# Fitting a nanobody to a Streptomyces DUF1707 protein

The site on this DUF1707 domain-containing protein from Streptomyces mixes greasy and charged chemistry. Its strands carry leucines and other nonpolar residues right beside arginines, with lysines in nearby loops. A binder has to cover the nonpolar surface without cutting those positive charges off from water or a suitable partner.

All structures and binding outcomes here are predictions from computer models, not measurements.

Target sequence: MADEQDVPTERGLLRVSDAEREAAAGRLQAAVGEGRLSLEELDRRVAALYAARTRGEMEAVTADLPVEATPKSLRIHRVKSLSRIDGRWQVPAVLTVDCYDALVRLDFRQAAFVHPEVRIELSATKSLLRLRLPPGAVVDANGLVFHKAFVRNRVRPAKGVPGGARFVVTGQLVKGMLILR

Starting nanobody: QVQLQQSGGGLVQAGGSLRLSCAASGRSFSSYIMGWFRQAPGKEREFVGGIWGIGDSTTYADSVRGRFTISRDDAKATVYLQMNSLKPEDTAVYYCATARLEDFDAFFDGPLIWGQGTQVTVSS

A model of the two together, with the target as the first chain:
Amino acid sequence: MADEQDVPTERGLLRVSDAEREAAAGRLQAAVGEGRLSLEELDRRVAALYAARTRGEMEAVTADLPVEATPKSLRIHRVKSLSRIDGRWQVPAVLTVDCYDALVRLDFRQAAFVHPEVRIELSATKSLLRLRLPPGAVVDANGLVFHKAFVRNRVRPAKGVPGGARFVVTGQLVKGMLILR
Amino acid sequence: QVQLQQSGGGLVQAGGSLRLSCAASGRSFSSYIMGWFRQAPGKEREFVGGIWGIGDSTTYADSVRGRFTISRDDAKATVYLQMNSLKPEDTAVYYCATARLEDFDAFFDGPLIWGQGTQVTVSS
């Protein structure tokens, strides 16, 4: 049995579905319509797309094209649950997090950033939240208001790594804990 | 360090009830999140529910929501799992577990402090 420990990019090794291929082909066709690819280049990339066996190989075919516009905002709503978001998710400019009686981990270490600054607007009650930040992240939580709650900032300067994404945390935290690492 | 001692459990008929206890010793009980997990034969250990923080917040896995209730007695440093309307599929070894509040994400994939486990068997 293969040892899969410490393989944080497992999604890149996943086998590609027919539906995923067709979605990527649509992106290539749109790129021709936008003038980013010639018809000859489209033909070559479609052939590569259908030869791809893993998600990582498929994503490489469109890597130099714009992804669909990253949403300017995303709302996360969690109630009485234990949940996490991790992997290569796309991070919006504004992330709204609304939690009640929840235990939540948001892991940004493999996430895709389009924006140099990410605003996180919290409305969290009776919740425990951890934000796992990529190396070099800078966090400004001065705009966070809290009542019967704790904020633990464990973000450390990354040795030898230039400054990364800037996170601005605002909103409110009531009867809970926010941990930044 | 915190140590966990479990009690309760046993054999019960479907539709019946049991209450499990998990007594904590050592450091302050109020600075920890307490949870229950279970492991059926041949299956991975799964989260059942937890209790934490200011105001005794609780959460439950969907499979037990509405049937199981977690409570605690801070004076006795004890957490309870009240299990009602038991089904044969609730048969498992039940574990209490704990971590400091600031290390709560250990409940996802990190090291927890575990109780010794208590067998619950629900017959049809």

Numbering runs sequentially along each chain, without an antibody scheme. Replacements are always in the binder, and each variant is built on and compared with the working design, the best so far.

## I54P/G55D

Neither I54 nor G55, in CDR2, makes steady contact with the target. Does the I54P/G55D variant lose affinity?

Result: No, it is predicted to gain affinity, and it becomes the working design. P54 still has no steady partner, but D55 forms a salt bridge with target K175. Nearby contacts also shift, with binder S57 now resting against target K126. The new charge pair is a plausible cause, though proline may also stiffen the loop, and the two effects cannot be separated.

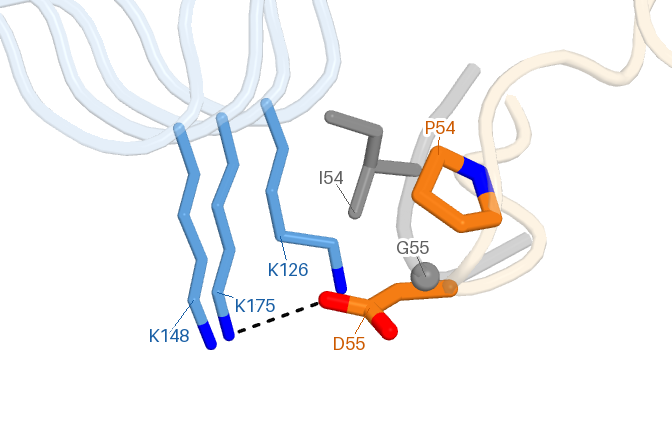
I54P/G55D near target K126, K148 and K175, with old side chains gray, new ones orange and target residues blue. These views use one predicted model apiece and draw its polar contacts as dashes; the text follows the consensus of the predictions, so the two can differ.

## D109T

D109, in CDR3, forms salt bridges with target R84 and R105. Which binds more tightly, the D109T variant or the working design?

Result: The working design, by a wide predicted margin. T109 only grazes target R105, and a new backbone hydrogen bond from binder F108 to target R84 does not compensate. The arginines probably need the negative charge that threonine lacks.

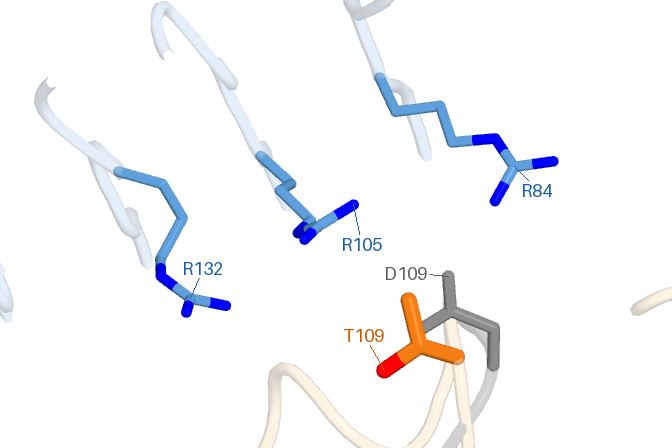
D109T with target R84, R105 and R132.

## F107S/F108W

In CDR3, F107 brushes target L82 and L103, while F108 lies against target L82, S83, R84, L103, V104 and R105. Does F107S/F108W affect binding?

Result: It seems to: predicted binding weakens sharply, and the model finds no reliable placement for the variant. Tryptophan may be too bulky here, or serine may remove support from the loop. Either could be responsible.

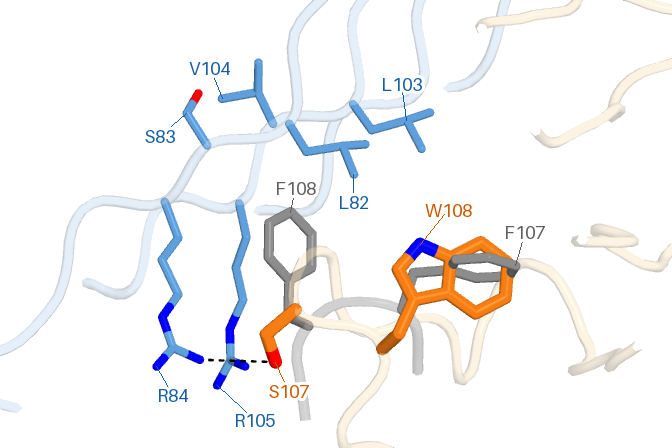
F107S/F108W with target L82, S83, R84, L103, V104 and R105.

## W52H/D56S

W52, in CDR2, covers target D101, A102, L103 and L128 and hydrogen-bonds to the backbone of target K126. Binder D56 has no lasting contact. How does the W52H/D56S variant bind compared with the working design?

Result: It is predicted to bind far more weakly, with its position on the target uncertain. Histidine can donate a hydrogen bond but offers much less nonpolar surface than tryptophan. That is a likely cost, although D56S may contribute.

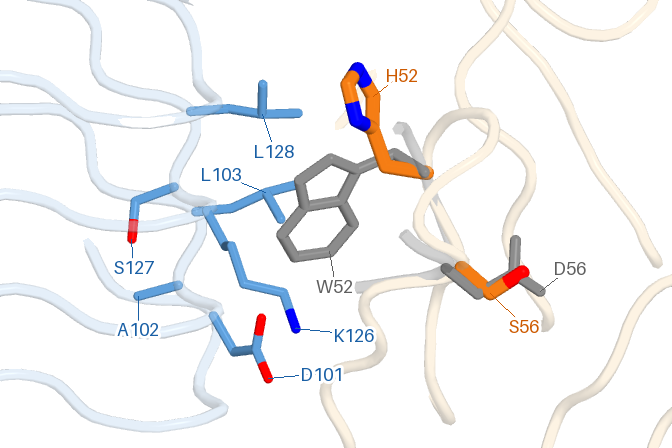
W52H/D56S overlaid on the working design's pose, with target D101, A102, L103, K126, S127 and L128.

## W52E

Here W52 changes alone, so glutamate takes the place of the ring lying against target D101 and the leucines. How does W52E look for binding?

Result: Poor; modelled binding deteriorates greatly, and no convincing complex emerges. Glutamate would put a negative charge beside target D101 while losing the ring's packing and hydrogen-bond donor. Both replacements at this position are consistent with a need for a large aromatic side chain.

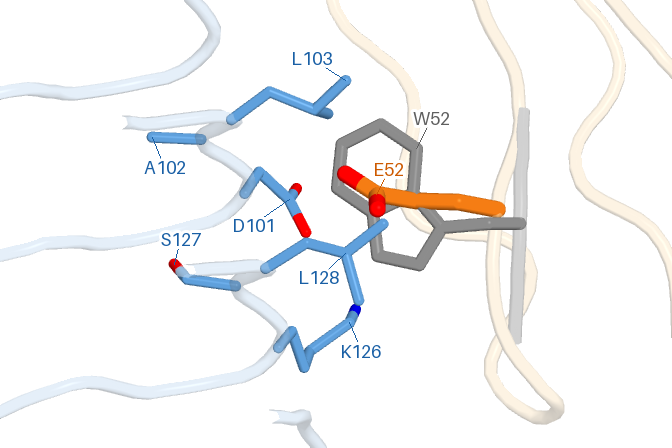
W52E superimposed on the working design's pose, with target D101, A102, L103, K126, S127 and L128.

## I33L/F104R

I33, in CDR1, touches target L103. F104, in CDR3, sits against target L128, L129, R130, M177 and I179. Could I33L/F104R weaken the interaction?

Result: Yes, it is expected to weaken it severely, and the docking is unresolved. Arginine would bring positive charge into a mostly nonpolar patch next to target R130. That looks more disruptive than exchanging isoleucine for leucine, but neither replacement is tested alone.

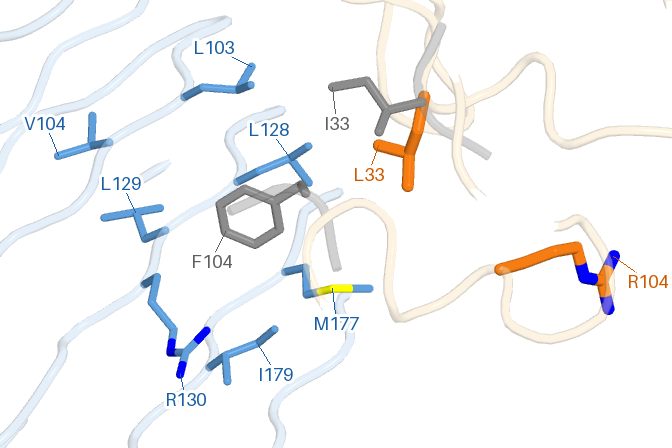
I33L/F104R placed on the working design's pose, with target L103, V104, L128, L129, R130, M177 and I179.

## D105S

The binder's D105, in CDR3, makes salt bridges with the target's R105, R130 and R132. Does the D105S variant lose affinity?

Result: Yes, the predicted loss is large, and the model cannot place the binder with confidence. A neutral hydroxyl is probably a poor substitute for a carboxylate that offsets a whole cluster of arginines.

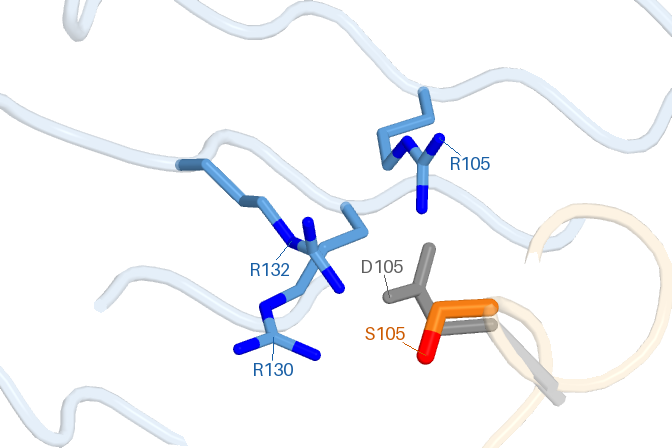
D105S overlaid on the working design's pose, with target R105, R130 and R132.

## I33V/F108Y

Binder I33 contacts target L103, and binder F108 spans target L82 to R84 and L103 to R105. Which binds more tightly, the I33V/F108Y variant or the working design?

Result: The working design is predicted to be far tighter, and the variant has no dependable binding geometry. Valine may leave a gap at target L103, or tyrosine's hydroxyl may lack room or a partner. The pairing leaves the cause open.

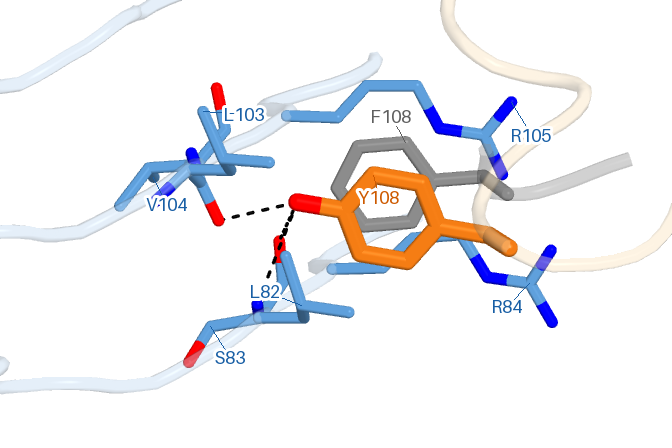
The F108Y replacement with target L82, S83, R84, L103, V104 and R105.

## L101V

The binder's L101, in CDR3, leans on target L128 and M177. Does L101V affect binding?

Result: It doesn't appear to: predicted binding is about the same, and the working design keeps leucine. The shorter V101 only just reaches those residues. Elsewhere, binder E102 gains a backbone hydrogen bond to target R130, binder F104 trades target M177 for V104, and F108 loses some packing. These shifts may cancel, or position 101 may simply contribute little.

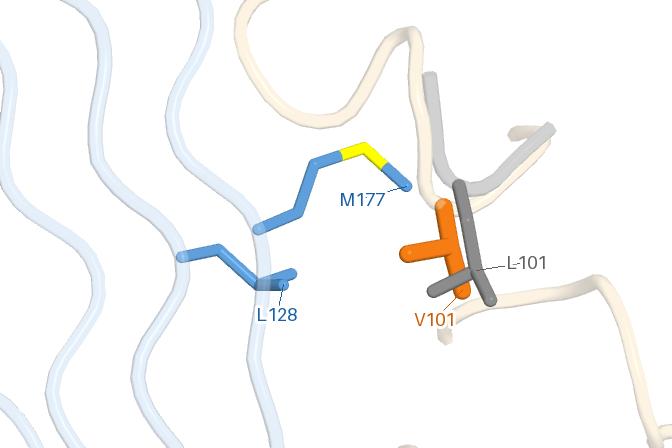
L101V with target L128 and M177.

## T59Q

T59, in CDR2, nestles against target K80 and S81 and hydrogen-bonds to their backbone. How does the T59Q variant bind compared with the working design?

Result: Much more weakly, by prediction, with no trustworthy pose. Glutamine can also form hydrogen bonds, but its polar group sits farther out on a flexible chain. Such a close approach to the target backbone probably needs a short side chain.

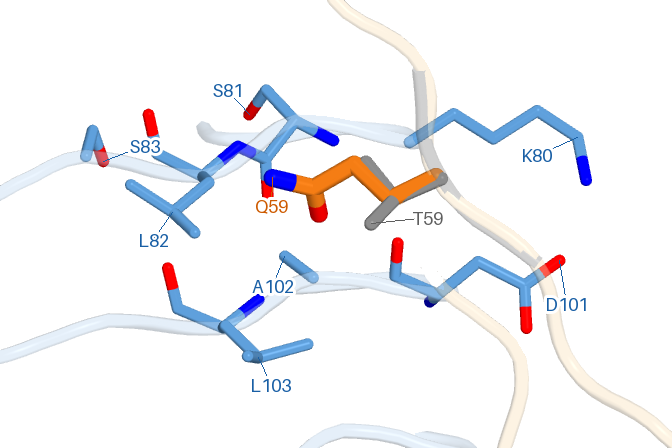
T59Q set on the working design's pose, with target K80, S81, L82, S83, D101, A102 and L103.

## E102V/F108Q

E102, in CDR3, forms a salt bridge with target R152 and touches target M177. Binder F108 covers the strands around target L82 and L103. How does E102V/F108Q look for binding?

Result: Poor; computed binding falls steeply, and the arrangement of the complex is unclear. Valine removes a charge pair while glutamine puts a polar amide against leucines, and either could account for the drop.

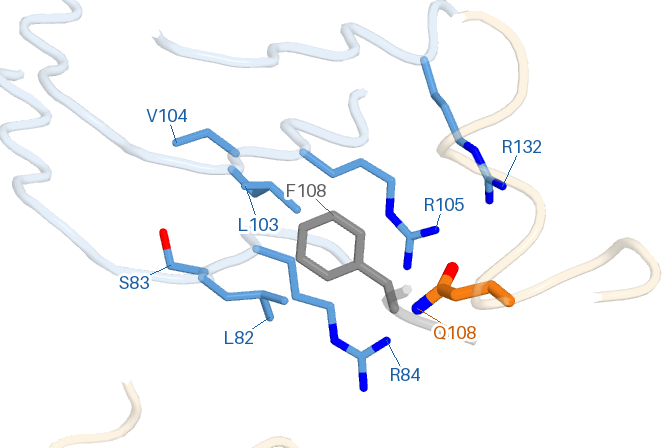
F108Q overlaid on the working design's pose, with target L82, S83, R84, L103, V104, R105 and R132.

## E102Q/F108D

The same binder residues change again: E102, paired with target R152, and F108, lying between target leucines and arginines. Could E102Q/F108D weaken the interaction?

Result: Yes, the prediction is far weaker binding, with no well-supported complex. Although target R84 and R105 are close, aspartate at 108 would give up the nonpolar cover over the strands. Position 102 loses its charge too, so the blame cannot be assigned.

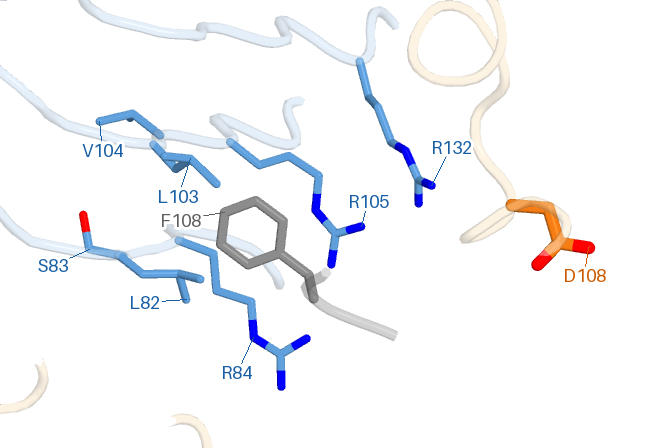
F108D superimposed on the working design's pose, with target L82, S83, R84, L103, V104, R105 and R132.

## Y32R

Y32, in CDR1, has no persistent contact with the target. Does the Y32R variant lose affinity?

Result: No, it gains predicted affinity and becomes the working design, keeping I54P/G55D. R32 makes no steady contact either, and the rest of the interface looks unchanged, so the contacts do not explain the gain.

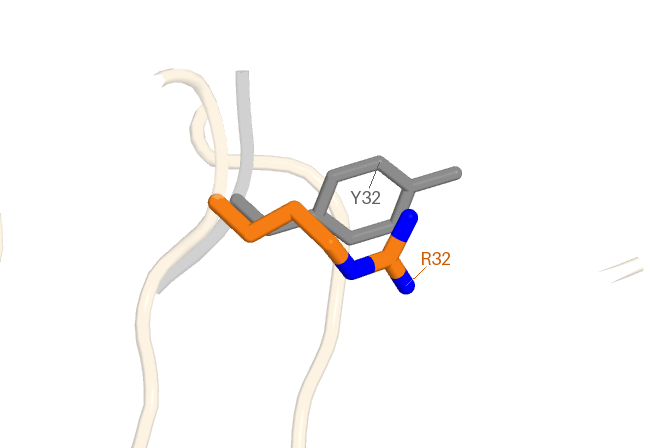
Y32R, with no target residue close enough to be drawn.

## T59S/F104D

Binder T59 hydrogen-bonds to the backbone of target K80 and S81, and binder F104 occupies the patch around target L128 and I179. Which binds more tightly, the T59S/F104D variant or the working design?

Result: The working design, by a large computed margin; the variant's placement is unreliable. Serine keeps the hydroxyl but drops a methyl group, whereas aspartate puts charge on a nonpolar surface. F104D is the likelier culprit, though this variant cannot establish that.

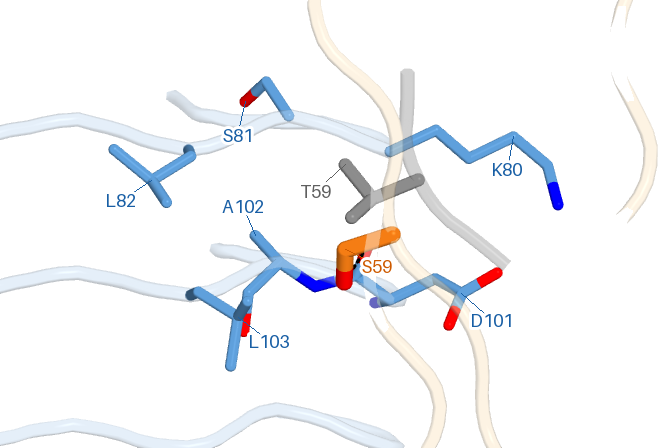
The T59S replacement with target K80, S81, L82, D101, A102 and L103.

## F104Y

Here binder F104 changes alone, adding a hydroxyl to the ring that meets target L128, L129, R130, M177 and I179. Does F104Y affect binding?

Result: It seems to: predicted binding weakens greatly, and the model settles on no credible pose. The patch may have neither space nor a hydrogen-bond partner for the hydroxyl. Along with the arginine and aspartate variants, this suggests that position 104 needs a closely fitting nonpolar group.

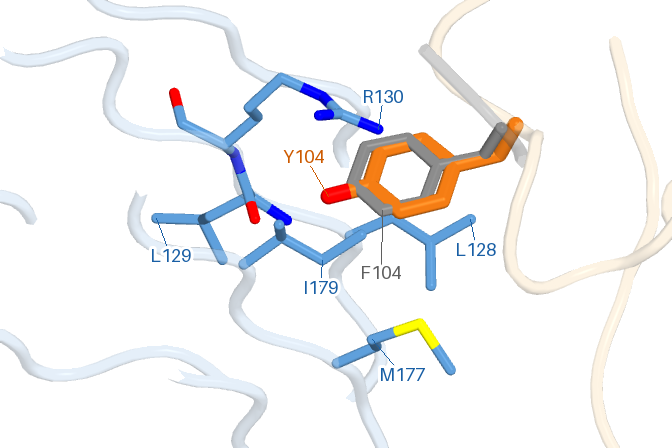
F104Y with target L128, L129, R130, M177 and I179.

## D109S

Binder D109 still pairs with target R84 and R105. How does the D109S variant bind compared with the working design?

Result: It is predicted to bind far more weakly. S109 hydrogen-bonds to target R105, but the salt bridges are gone, as is a backbone hydrogen bond between binder T58 and target K80. Serine and threonine both fall short, which points to charge as the requirement.

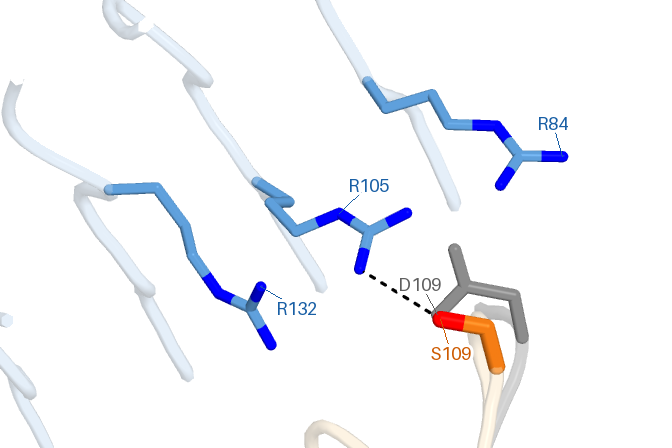
D109S with target R84, R105 and R132.

## F108L

Binder F108 changes alone this time, at its seat on target L82, S83, R84, L103, V104 and R105. How does F108L look for binding?

Result: Promising: predicted binding improves, and the replacement joins the working design. L108 keeps target L82, S83, R84 and R105, while binder F104 takes up L103 and V104. Binder E102 gains a backbone hydrogen bond to target R130, and CDR2 gives up some contacts. A smaller side chain that stays nonpolar may let CDR3 settle better. That would fit the losses with bulkier or polar residues here, although each of those came with a second replacement.

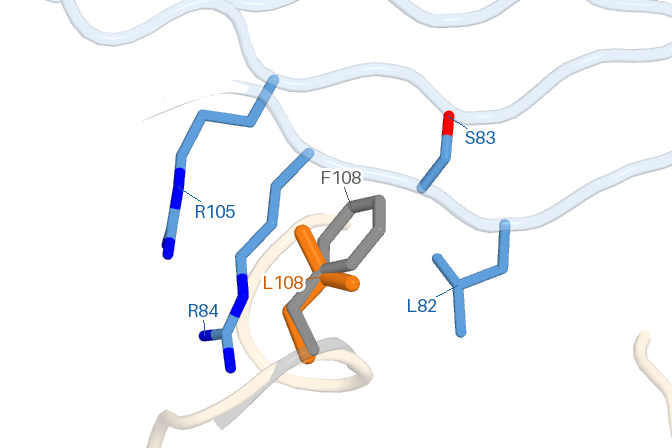
F108L with target L82, S83, R84 and R105, the earlier binder overlaid on the new pose.

## The design with Y32R/I54P/G55D/F108L

The best design overall carries these four replacements. It is predicted to bind far better than the starting nanobody, and its interface is modelled with confidence.

Final sequence: QVQLQQSGGGLVQAGGSLRLSCAASGRSFSSRIMGWFRQAPGKEREFVGGIWGPDDSTTYADSVRGRFTISRDDAKATVYLQMNSLKPEDTAVYYCATARLEDFDAFLDGPLIWGQGTQVTVSS

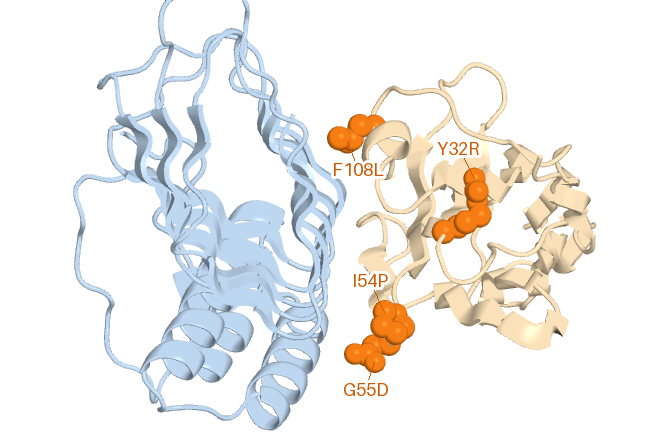
The whole final complex, with the target pale blue, the binder pale orange and side chains that differ from the start as orange spheres.

## What this target wants from a binder

The predictions favor a CDR3 that interleaves acidic and nonpolar side chains. Binder D105 and D109 answer the target's R84, R105, R130 and R132. Phenylalanine at binder position 104 fits the patch around target L128 and I179, and leucine is preferred to phenylalanine at 108, over target L82.

In CDR2, they favor tryptophan at 52 against target L103 and L128, and a short threonine at 59 to meet the backbone of target K80 and S81. Aspartate at 55 reaches target K175, though its benefit is seen only together with proline at 54. In CDR1, arginine at 32 is favored for no visible reason. Binder position 101 tolerates valine, while the separate needs of 33, 102 and 107 remain unsettled.

The predictions argue against neutralizing binder D105 or D109, lengthening the side chain at 59, or making 52 acidic. They also disfavor polar or charged groups at 104 and, less certainly, bulky or polar ones at 108. Acidic residues appear useful where they meet the target's positive charges directly, as long as its leucines keep their nonpolar cover.